The target is a multi-ubiquitin domain-containing protein from Pseudomonadota, or possibly a single domain of it, and the binder is an antibody Fv.

Target sequence: MTNAAQHATKIVLNLDEIEVHQEKLTYAQLVHLAYPQDPPADTSDFIYTITITYPDGESLSLARGDKPVPVKEGMVCHVRKTGRS

Starting design: VH: EVQLQESGPSLVKPSQTLSLTCSVTGDSVDESFWSWIRKFPGNKLEYMGYITYSGTAYYHPSLKSRISITRDTSKNQYYLQLNSVTTEDTATYYCARIALPYWGQGTSVTVSS VL: DIVLTQSPATLSVTPGDSVSLSCRASQSIDDILHWYQQKSHESPRLLIKYASERLSGIPSRFSGSGSGTDFTLSINSVETEDFGMYFCQQTYSALLTFGGGTKLEIK

Co-folded model of the target and the binder:
């Protein structure tokens, strides 16, 4: 059954391909995708650094509390556990 | 197990088009991101470009005017075309999956009259 | 383009020596720098991802460090199987680039 093919987008996360169905992703959603065994990021004492690069070359950082980022085919996400509060 | 194998001519004359094929097994060309990379004499590596699972290609700016990356999903293959080659295009050409990369063995191409 | 400059170009050593290979980026790339090994007649093999994370199956004598612009691959007690080319690669930008390589050769 080909349901939601236009809703599924593959992205590169931490050198791995993953399929997502969202049009936008939050800090917490990206952390969960990268570290599914970690507690929810919005209540965690871990600090995560997120860097995103789009195929057109635009790059941005995403921090806790930032607006969700648009999902685009082939966007490259680096979600790195960089500290503890 | 994902495997990639390059094929094509080992000798191309200047000004002609270099055409290479990457045959993929263990994964589907329409489900991943697939690249071409070359290694020059002297061991410098150059990322040439890639094609997405939907068929969109992105190229290194220095090659943009003469490179084309395409695919045939029914054969599970993707292709490199490099137009107007010169002796400076002599290199070993690799196909590779981008994420958790698998590389082919490479194919040596010499551009010579 | 993000330029990665590797030094030295060639490093001649005796098995058992410990060595450090340098990769310097033309701009900050956080820790988004990866190290490959390529032996003669083989395809490149990913050794270390994200500056310091050794892949499964890579011997513990390999280690990586650095962030920002300066990165180091260290090999503690070089073994004969370690000779070959070493490349750094960044995936920070959409335009992926490699360093020029360091050849590790037997003295």
């Amino acid at each position: 059954m080909t349901n939601a093919a236009q809703h599924a987008t593959k992205i590169v996360l931490n050198l791995d391909e993953i399929e997502v169905h969202q049009e936008k992703l939050t800090y917490a959603q990206l952390v969960h995708l990268a570290y599914p065994q970690d507690p929810p990021a919005d209540t965690s004492d871990f600090i995560y650094t997120i860097t995103i690069t789009y195929p057109d070359g635009e790059s941005l950082s995403l921090a806790r509390g930032d607006k969700p980022v648009p999902v685009k085919e082939g966007m490259v996400c680096h979600v790195r556990k960089t500290g503890r509060s | 197990e994902v495997q990639l194998q390059e094929s094509g001519p080992s000798l191309v004359k200047p000004s002609q088009t270099l055409s290479l094929t990457c045959s993929v097994t263990g994964d589907s060309v329409d489900e991943s991101f697939w690249s071409w990379i070359r290694k020059f004499p002297g061991n410098k590596l150059e990322y040439m470009g890639y094609i997405t699972y939907s068929g969109t290609a992105y190229y290194h700016p220095s090659l943009k005017s003469r490179i084309s990356i395409t695919r045939d999903t029914s054969k599970n293959q993707y292709y490199l075309q490099l137009n107007s080659v010169t002796t400076e295009d002599t290199a070993t050409y690799y196909c590779a999956r981008i994420a958790l990369p698998y590389w082919g063995q490479g194919t040596s191409v010499t551009v010579s009259s | 383009d993000i330029v990665l400059t590797q030094s030295p170009a060639t490093l001649s050593v005796t098995p058992g020596d410990s060595v450090s290979l340098s990769c310097r980026a033309s701009q900050s790339i956080d820790d988004i720098l990866h190290w490959y090994q390529q032996k003669s007649h083989e395809s490149p093999r990913l050794l270390i991802k994200y500056a310091s994370e050794r892949l499964s199956g890579i011997p513990s004598r390999f280690s990586g460090s650095g962030s920002g612009t300066d990165f180091t691959l260290s090999i503690n007690s070089v073994e004969t199987e370690d000779f070959g080319m070493y490349f750094c690669q960044q995936t920070y930008s959409a335009l992926l680039t490699f360093g020029g390589g360091t050849k590790l050769e037997i003295k």

The site is mostly strand surface. One stretch runs from K10 to E17 and includes the hydrophobic V12 and L15. Another presents T49, T51 and T53 and continues through P55 to G57. A third leads from E73 and G74 in a loop to V76, H78 and R80. Target residues carry no prefix here, while H: and L: mark the binder's heavy and light chains, each numbered sequentially rather than by an antibody scheme. All the structures and all the changes in binding are computed, and none is measured.

At the start, the heavy chain covers the side bearing K10, E17 and E73, and the light chain covers H78 and R80. The two meet around L15.

The first round makes two substitutions in the starting design, Y to M at position L:50 and S to T at position L:93. Toward the target, the variant is predicted to be the weaker binder. In CDR-L2, L:Y50 lies against N14, L15, H78 and R80 and hydrogen bonds to H78. Methionine keeps only the packing with H78 and R80. Nearby, L:K49 picks up polar contacts with N14 and D16, but the L:E53 salt bridge to R80 and the L:T91 backbone hydrogen bond to H78 disappear. Position L:93 only grazes T53 with either side chain. The lost tyrosine is the likelier cause, though this pair cannot establish that.

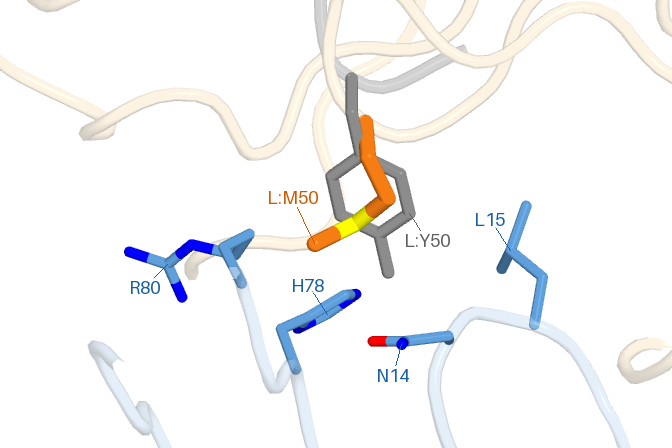
Y to M at position L:50 beside N14, L15, H78 and R80, with the old side chain in gray, the new one in orange and target residues in blue. Here and below, any dashes link polar atoms that lie close in one sampled model; the text goes by what most predictions agree on, which may be fewer bonds.

Swap D for F at position L:30, in CDR-L1, and the design ends up a weaker predicted binder. The aspartate only brushes T51, whereas the phenylalanine rests against T49, and L:D31 gains some packing with R80. Added contact is not enough. These threonines lie near a positively charged arginine, and such a polar patch probably offers a phenyl ring too little to make up for removing an acid.

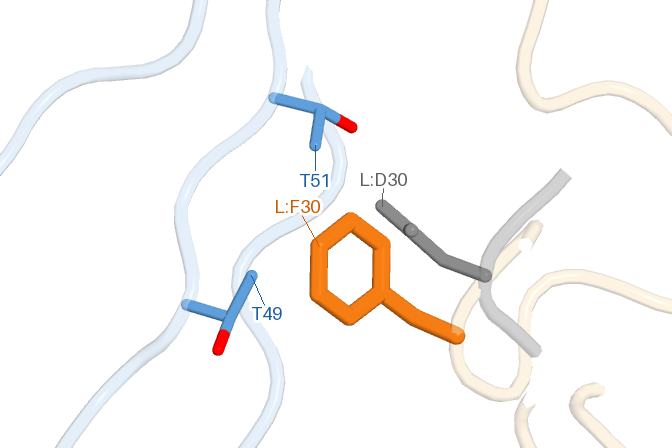
D to F at position L:30, shown with T49 and T51.

Following S to T at position H:32 together with A to P at position L:94, the complex shows severely impaired binding in the prediction. Before the change, H:S32 in CDR-H1 hydrogen bonds to E17, and L:A94 in CDR-L3 sits at the fringe of T53, Y54 and G57. The variant cannot be placed reliably on the target, so there are no new contacts to read. A branched threonine might crowd its loop, or proline might force an unsuitable backbone shape, but the two effects cannot be separated.

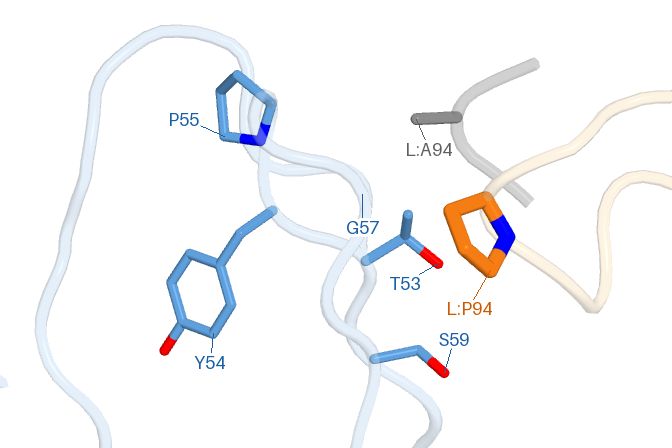
A to P at position L:94, shown with T53, Y54, P55, G57 and S59.

The next round tries D to E at position L:30. Of the running best, still the starting design, and this variant, the better predicted binder is the variant. Glutamate keeps the charge and adds a methylene, which apparently supplies the reach that aspartate lacks: it hydrogen bonds to T51 and forms a salt bridge with R80. L:Y92 also gains packing and a backbone hydrogen bond with S59. The design with L:E30 becomes the running best.

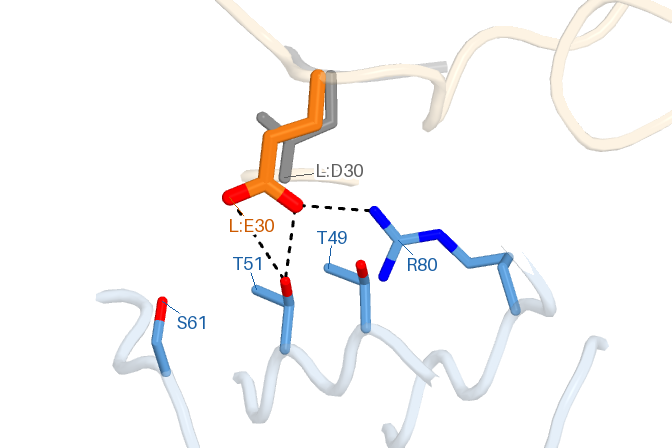
D to E at position L:30, shown with T49, T51, S61 and R80.

With Y to P at position H:53, in CDR-H2, predicted binding improves. The tyrosine lies against K10 and E73 and hydrogen bonds to the K10 backbone. Proline gives up that bond but still touches both residues. Meanwhile H:F33 comes into contact with E73, and H:S54 adds a backbone hydrogen bond to it. A compact residue that restrains the backbone may let the loop settle more closely around this glutamate. H:P53 is carried forward.

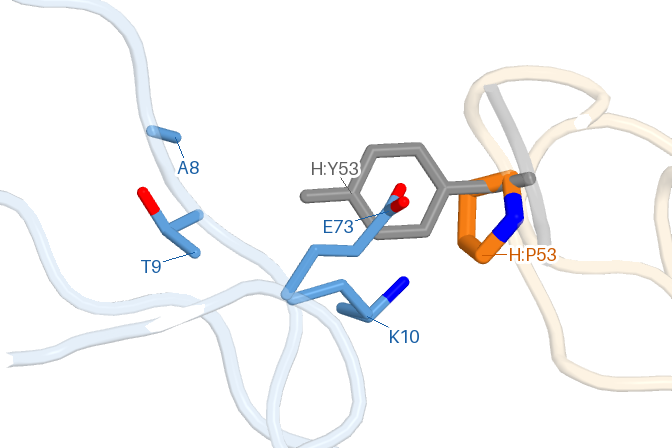
Y to P at position H:53, shown with A8, T9, K10 and E73.

Next door, S to I at position H:54 loosens the modelled grip on the target. Serine hydrogen bonds to E73 through both its backbone and its hydroxyl. Isoleucine keeps the backbone bond but can only lay hydrocarbon against the glutamate. Depriving a carboxylate of a polar partner is usually costly, and that is the likely explanation here. The serine stays.

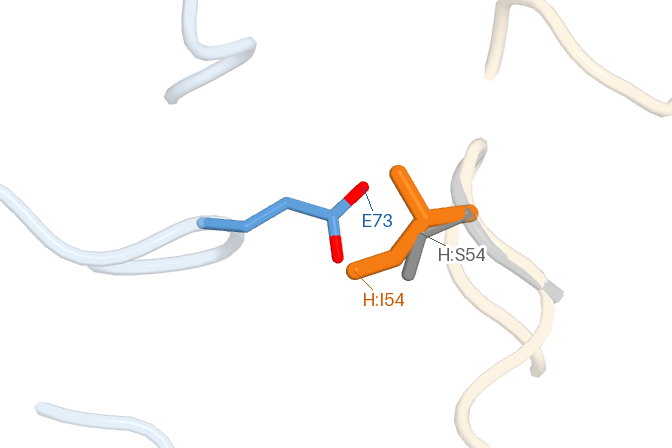
S to I at position H:54, shown with E73.

A variant with E to S at position H:31 is then built from the running best, and it is predicted to be neither stronger nor weaker. At this stage the CDR-H1 residue holds K10 through a backbone hydrogen bond, which serine makes just as glutamate does. A main-chain contact can tolerate quite different side chains. With nothing gained, H:E31 remains.

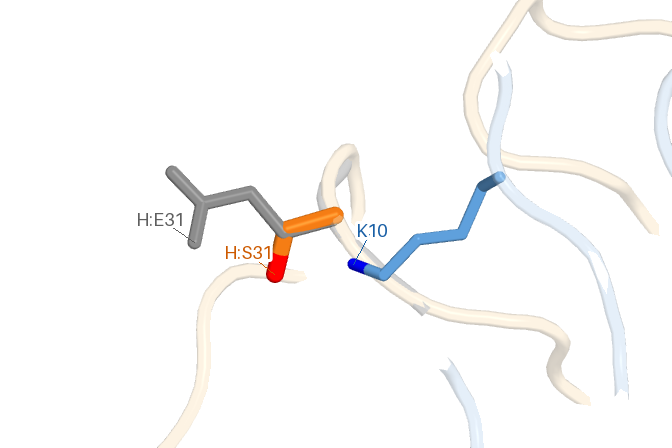
E to S at position H:31, shown with K10.

Put Y in place of L at position L:95 and the design is expected to bind much like the running best. Although this position belongs to CDR-L3, neither side chain makes lasting contact with the target, so the larger ring seems to have nothing to work with. The leucine is kept.

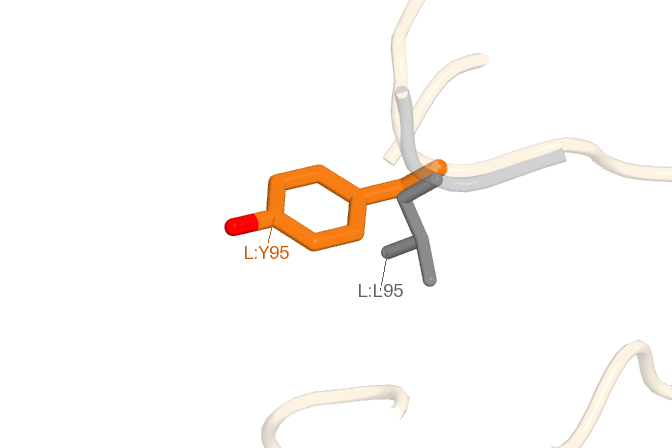
L to Y at position L:95, with no target residue near enough to be drawn.

Following S to N at position H:32 and L to W at position L:96, the complex shows improved binding in the model. The asparagine rests against E17 without the hydrogen bond that serine made. In CDR-L3, where leucine had no steady contact, tryptophan reaches V76, giving that hydrophobic side chain a large nonpolar partner.

The interface adjusts elsewhere too. H:E31 forms a salt bridge with K10, L:E53 forms one with R80, and L:A94 settles against G57. Against that, H:F33 loses its backbone hydrogen bond to E17, L:E30 its salt bridge to R80, and L:D31 its packing with R80. The tryptophan is a tempting explanation, but the gain belongs to the pair, and both substitutions enter the running best.

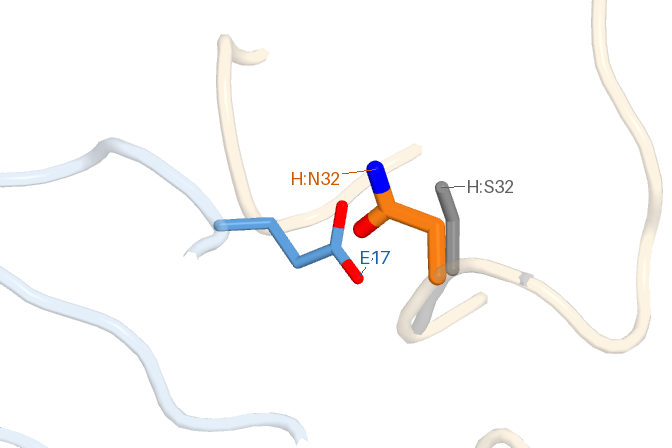
S to N at position H:32, shown with E17.

The following round makes P to H at position H:53. Between the running best and this variant, the prediction favors the running best by a wide margin. Histidine still touches K10 and E73, and even hydrogen bonds to E73, while H:F33 and L:Y92 make backbone hydrogen bonds to E17 and T53. However, the contacts with E73 that arrived with proline, from H:F33 and the H:S54 backbone, both go, as does H:A99's contact with V12. Tyrosine and histidine each offer a hydrogen bond and each fares worse than proline, which suggests that loop shape matters more here.

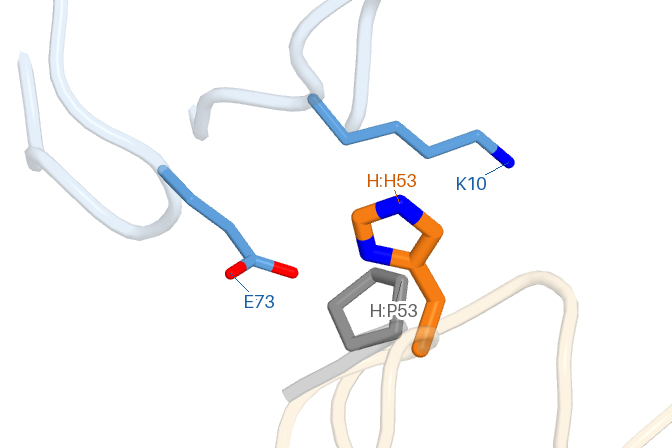
P to H at position H:53, shown with K10 and E73.

Y to M at position L:50 now comes on its own, and predicted binding worsens sharply. Methionine touches N14 and H78 but loses L15, R80 and the hydrogen bond to H78. As in the first round, the L:E53 salt bridge and the L:T91 backbone bond vanish, and new contacts from L:D31, L:K49 and the L:T91 side chain do not compensate. This time the loss can be assigned to replacing the tyrosine. A flexible chain seems unable to span the patch as the broad, hydroxyl-bearing ring does, and L:Y50 stays.

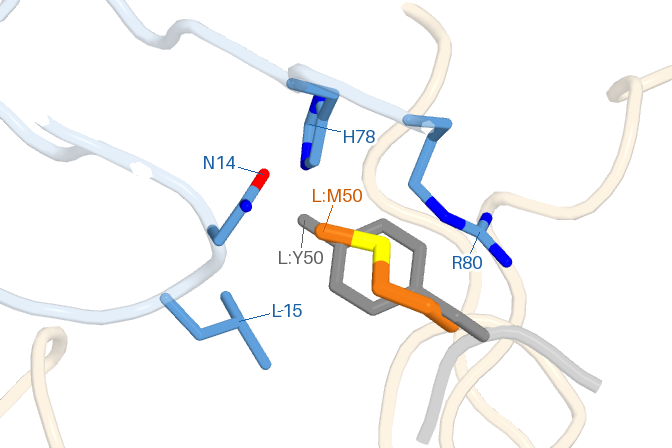
Y to M at position L:50, shown with N14, L15, H78 and R80.

With I to F at position H:98, in CDR-H3, the computed grip neither tightens nor loosens. Isoleucine only skims V12, whereas phenylalanine lies against both V12 and V76, and H:F33 regains its backbone bond to E17. But H:A99 and H:L100 lose contact with D16, and the H:E31 salt bridge to K10 breaks. The gains and losses plausibly cancel, and the isoleucine is retained.

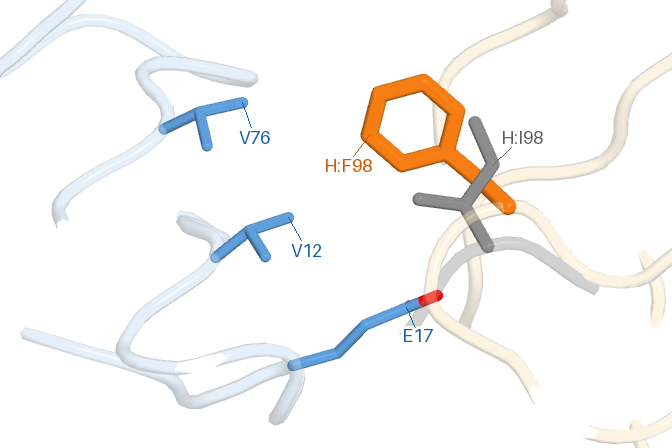
I to F at position H:98, shown with V12, E17 and V76.

Another variant of the running best combines D to T at position L:31 with Y to F at position L:50. It is predicted to be the weaker binder. Neutral threonine hardly reaches R80, where aspartate made a salt bridge. Phenylalanine preserves all of the tyrosine's packing but has no hydroxyl for H78, which gains a hydrogen bond from L:T91. L:E30 and L:Y92 also let go of T51. Each substitution removes a polar interaction, so either or both could be responsible, and neither is kept.

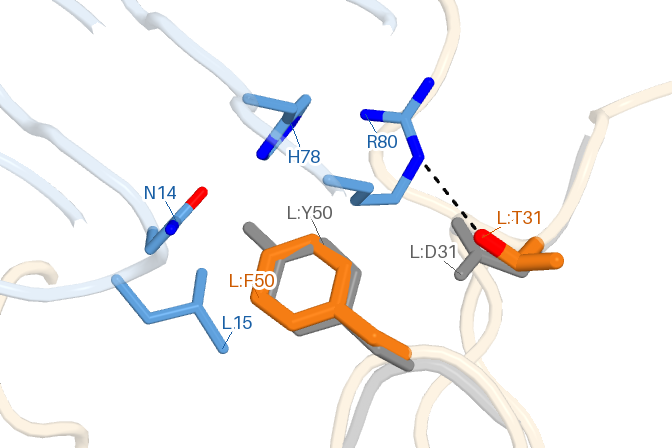
Y to F at position L:50 and D to T at position L:31, shown with N14, L15, H78 and R80.

Exchange N for K at position H:32 and the design ends up, in the model, binding about as well as the running best. One might expect lysine to pair with E17, but it simply lies against it, as asparagine does. The H:F33 backbone bond to E17 returns, while the H:E31 salt bridge and the contact between H:A99 and V12 are lost. Placing opposite charges near each other does not guarantee a salt bridge. H:N32 stays.

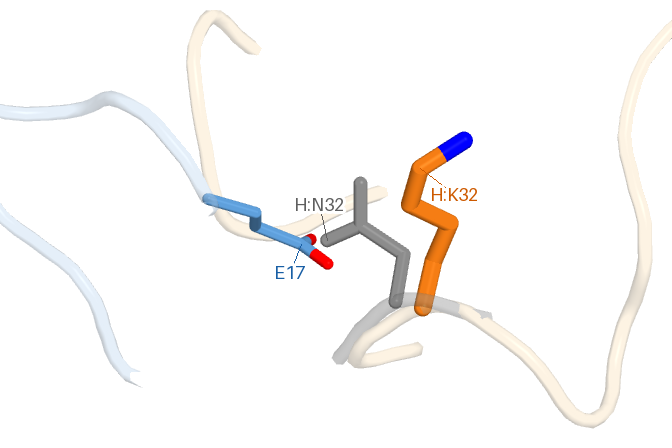
N to K at position H:32, shown with E17.

Following E to Y at position L:30, the complex shows greatly impaired predicted binding. Glutamate's hydrogen bond to T51 is gone, the tyrosine makes only glancing contact with T49, and the binder shifts on the target, with H:A99 leaving V12. Both aromatic residues tried here have done worse than the acid they replaced, which suggests that this polar edge is poorly suited to a bulky ring.

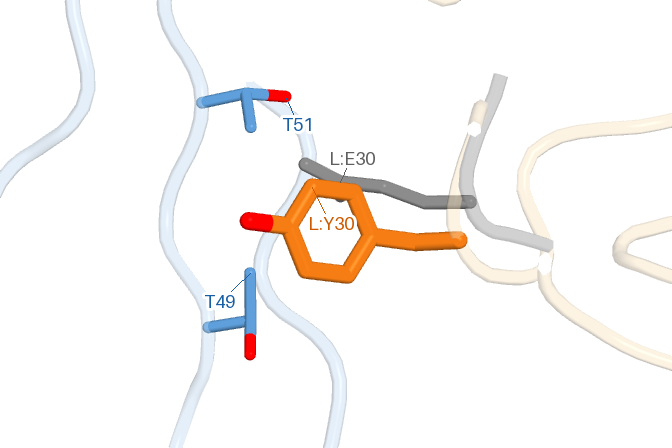
E to Y at position L:30, shown with T49 and T51.

The best design overall is therefore the one reached in the ninth round, carrying L:E30, H:P53, H:N32 and L:W96. It is predicted to bind far better than the start, and its interface is modelled with confidence.

Final design: VH: EVQLQESGPSLVKPSQTLSLTCSVTGDSVDENFWSWIRKFPGNKLEYMGYITPSGTAYYHPSLKSRISITRDTSKNQYYLQLNSVTTEDTATYYCARIALPYWGQGTSVTVSS VL: DIVLTQSPATLSVTPGDSVSLSCRASQSIEDILHWYQQKSHESPRLLIKYASERLSGIPSRFSGSGSGTDFTLSINSVETEDFGMYFCQQTYSALWTFGGGTKLEIK

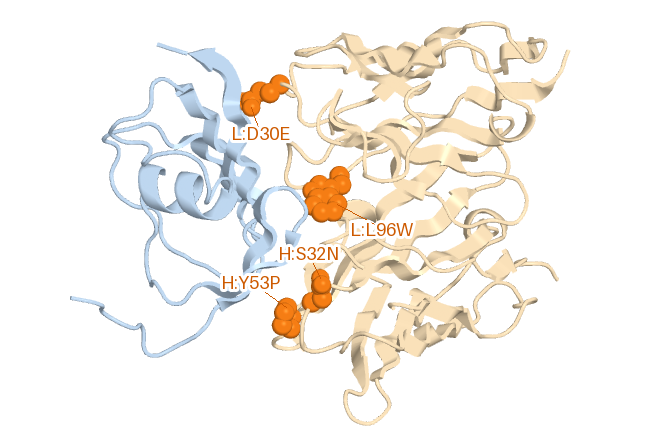
The whole final complex, with the target in pale blue, the binder in pale orange and the side chains that differ from the start as orange spheres.

For this target, the predictions favor tyrosine at L:50, spanning N14, L15, H78 and R80 and hydrogen bonding to H78. Around it they favor acids: a glutamate at L:30 long enough to reach T51, with L:D31 and L:E53 paired to R80, although those two were never changed alone. At E73 they favor a compact proline at H:53 followed by a hydroxyl-bearing serine at H:54. Tryptophan at L:96 covers V76 and is favored in combination with H:N32. H:F33, H:A99 and H:L100 line the stretch from K10 to E17 in the model, but their side-chain needs are untested.

The substitutions tried alone at H:31, H:32, H:98 and L:95 make little predicted difference. The predictions argue against aromatic rings at L:30 or H:53, isoleucine at H:54 and methionine at L:50, and against pairing H:T32 with L:P94 or L:T31 with L:F50. Above all, they favor side chains that reach a chemically suitable partner while leaving their neighbors' contacts in place.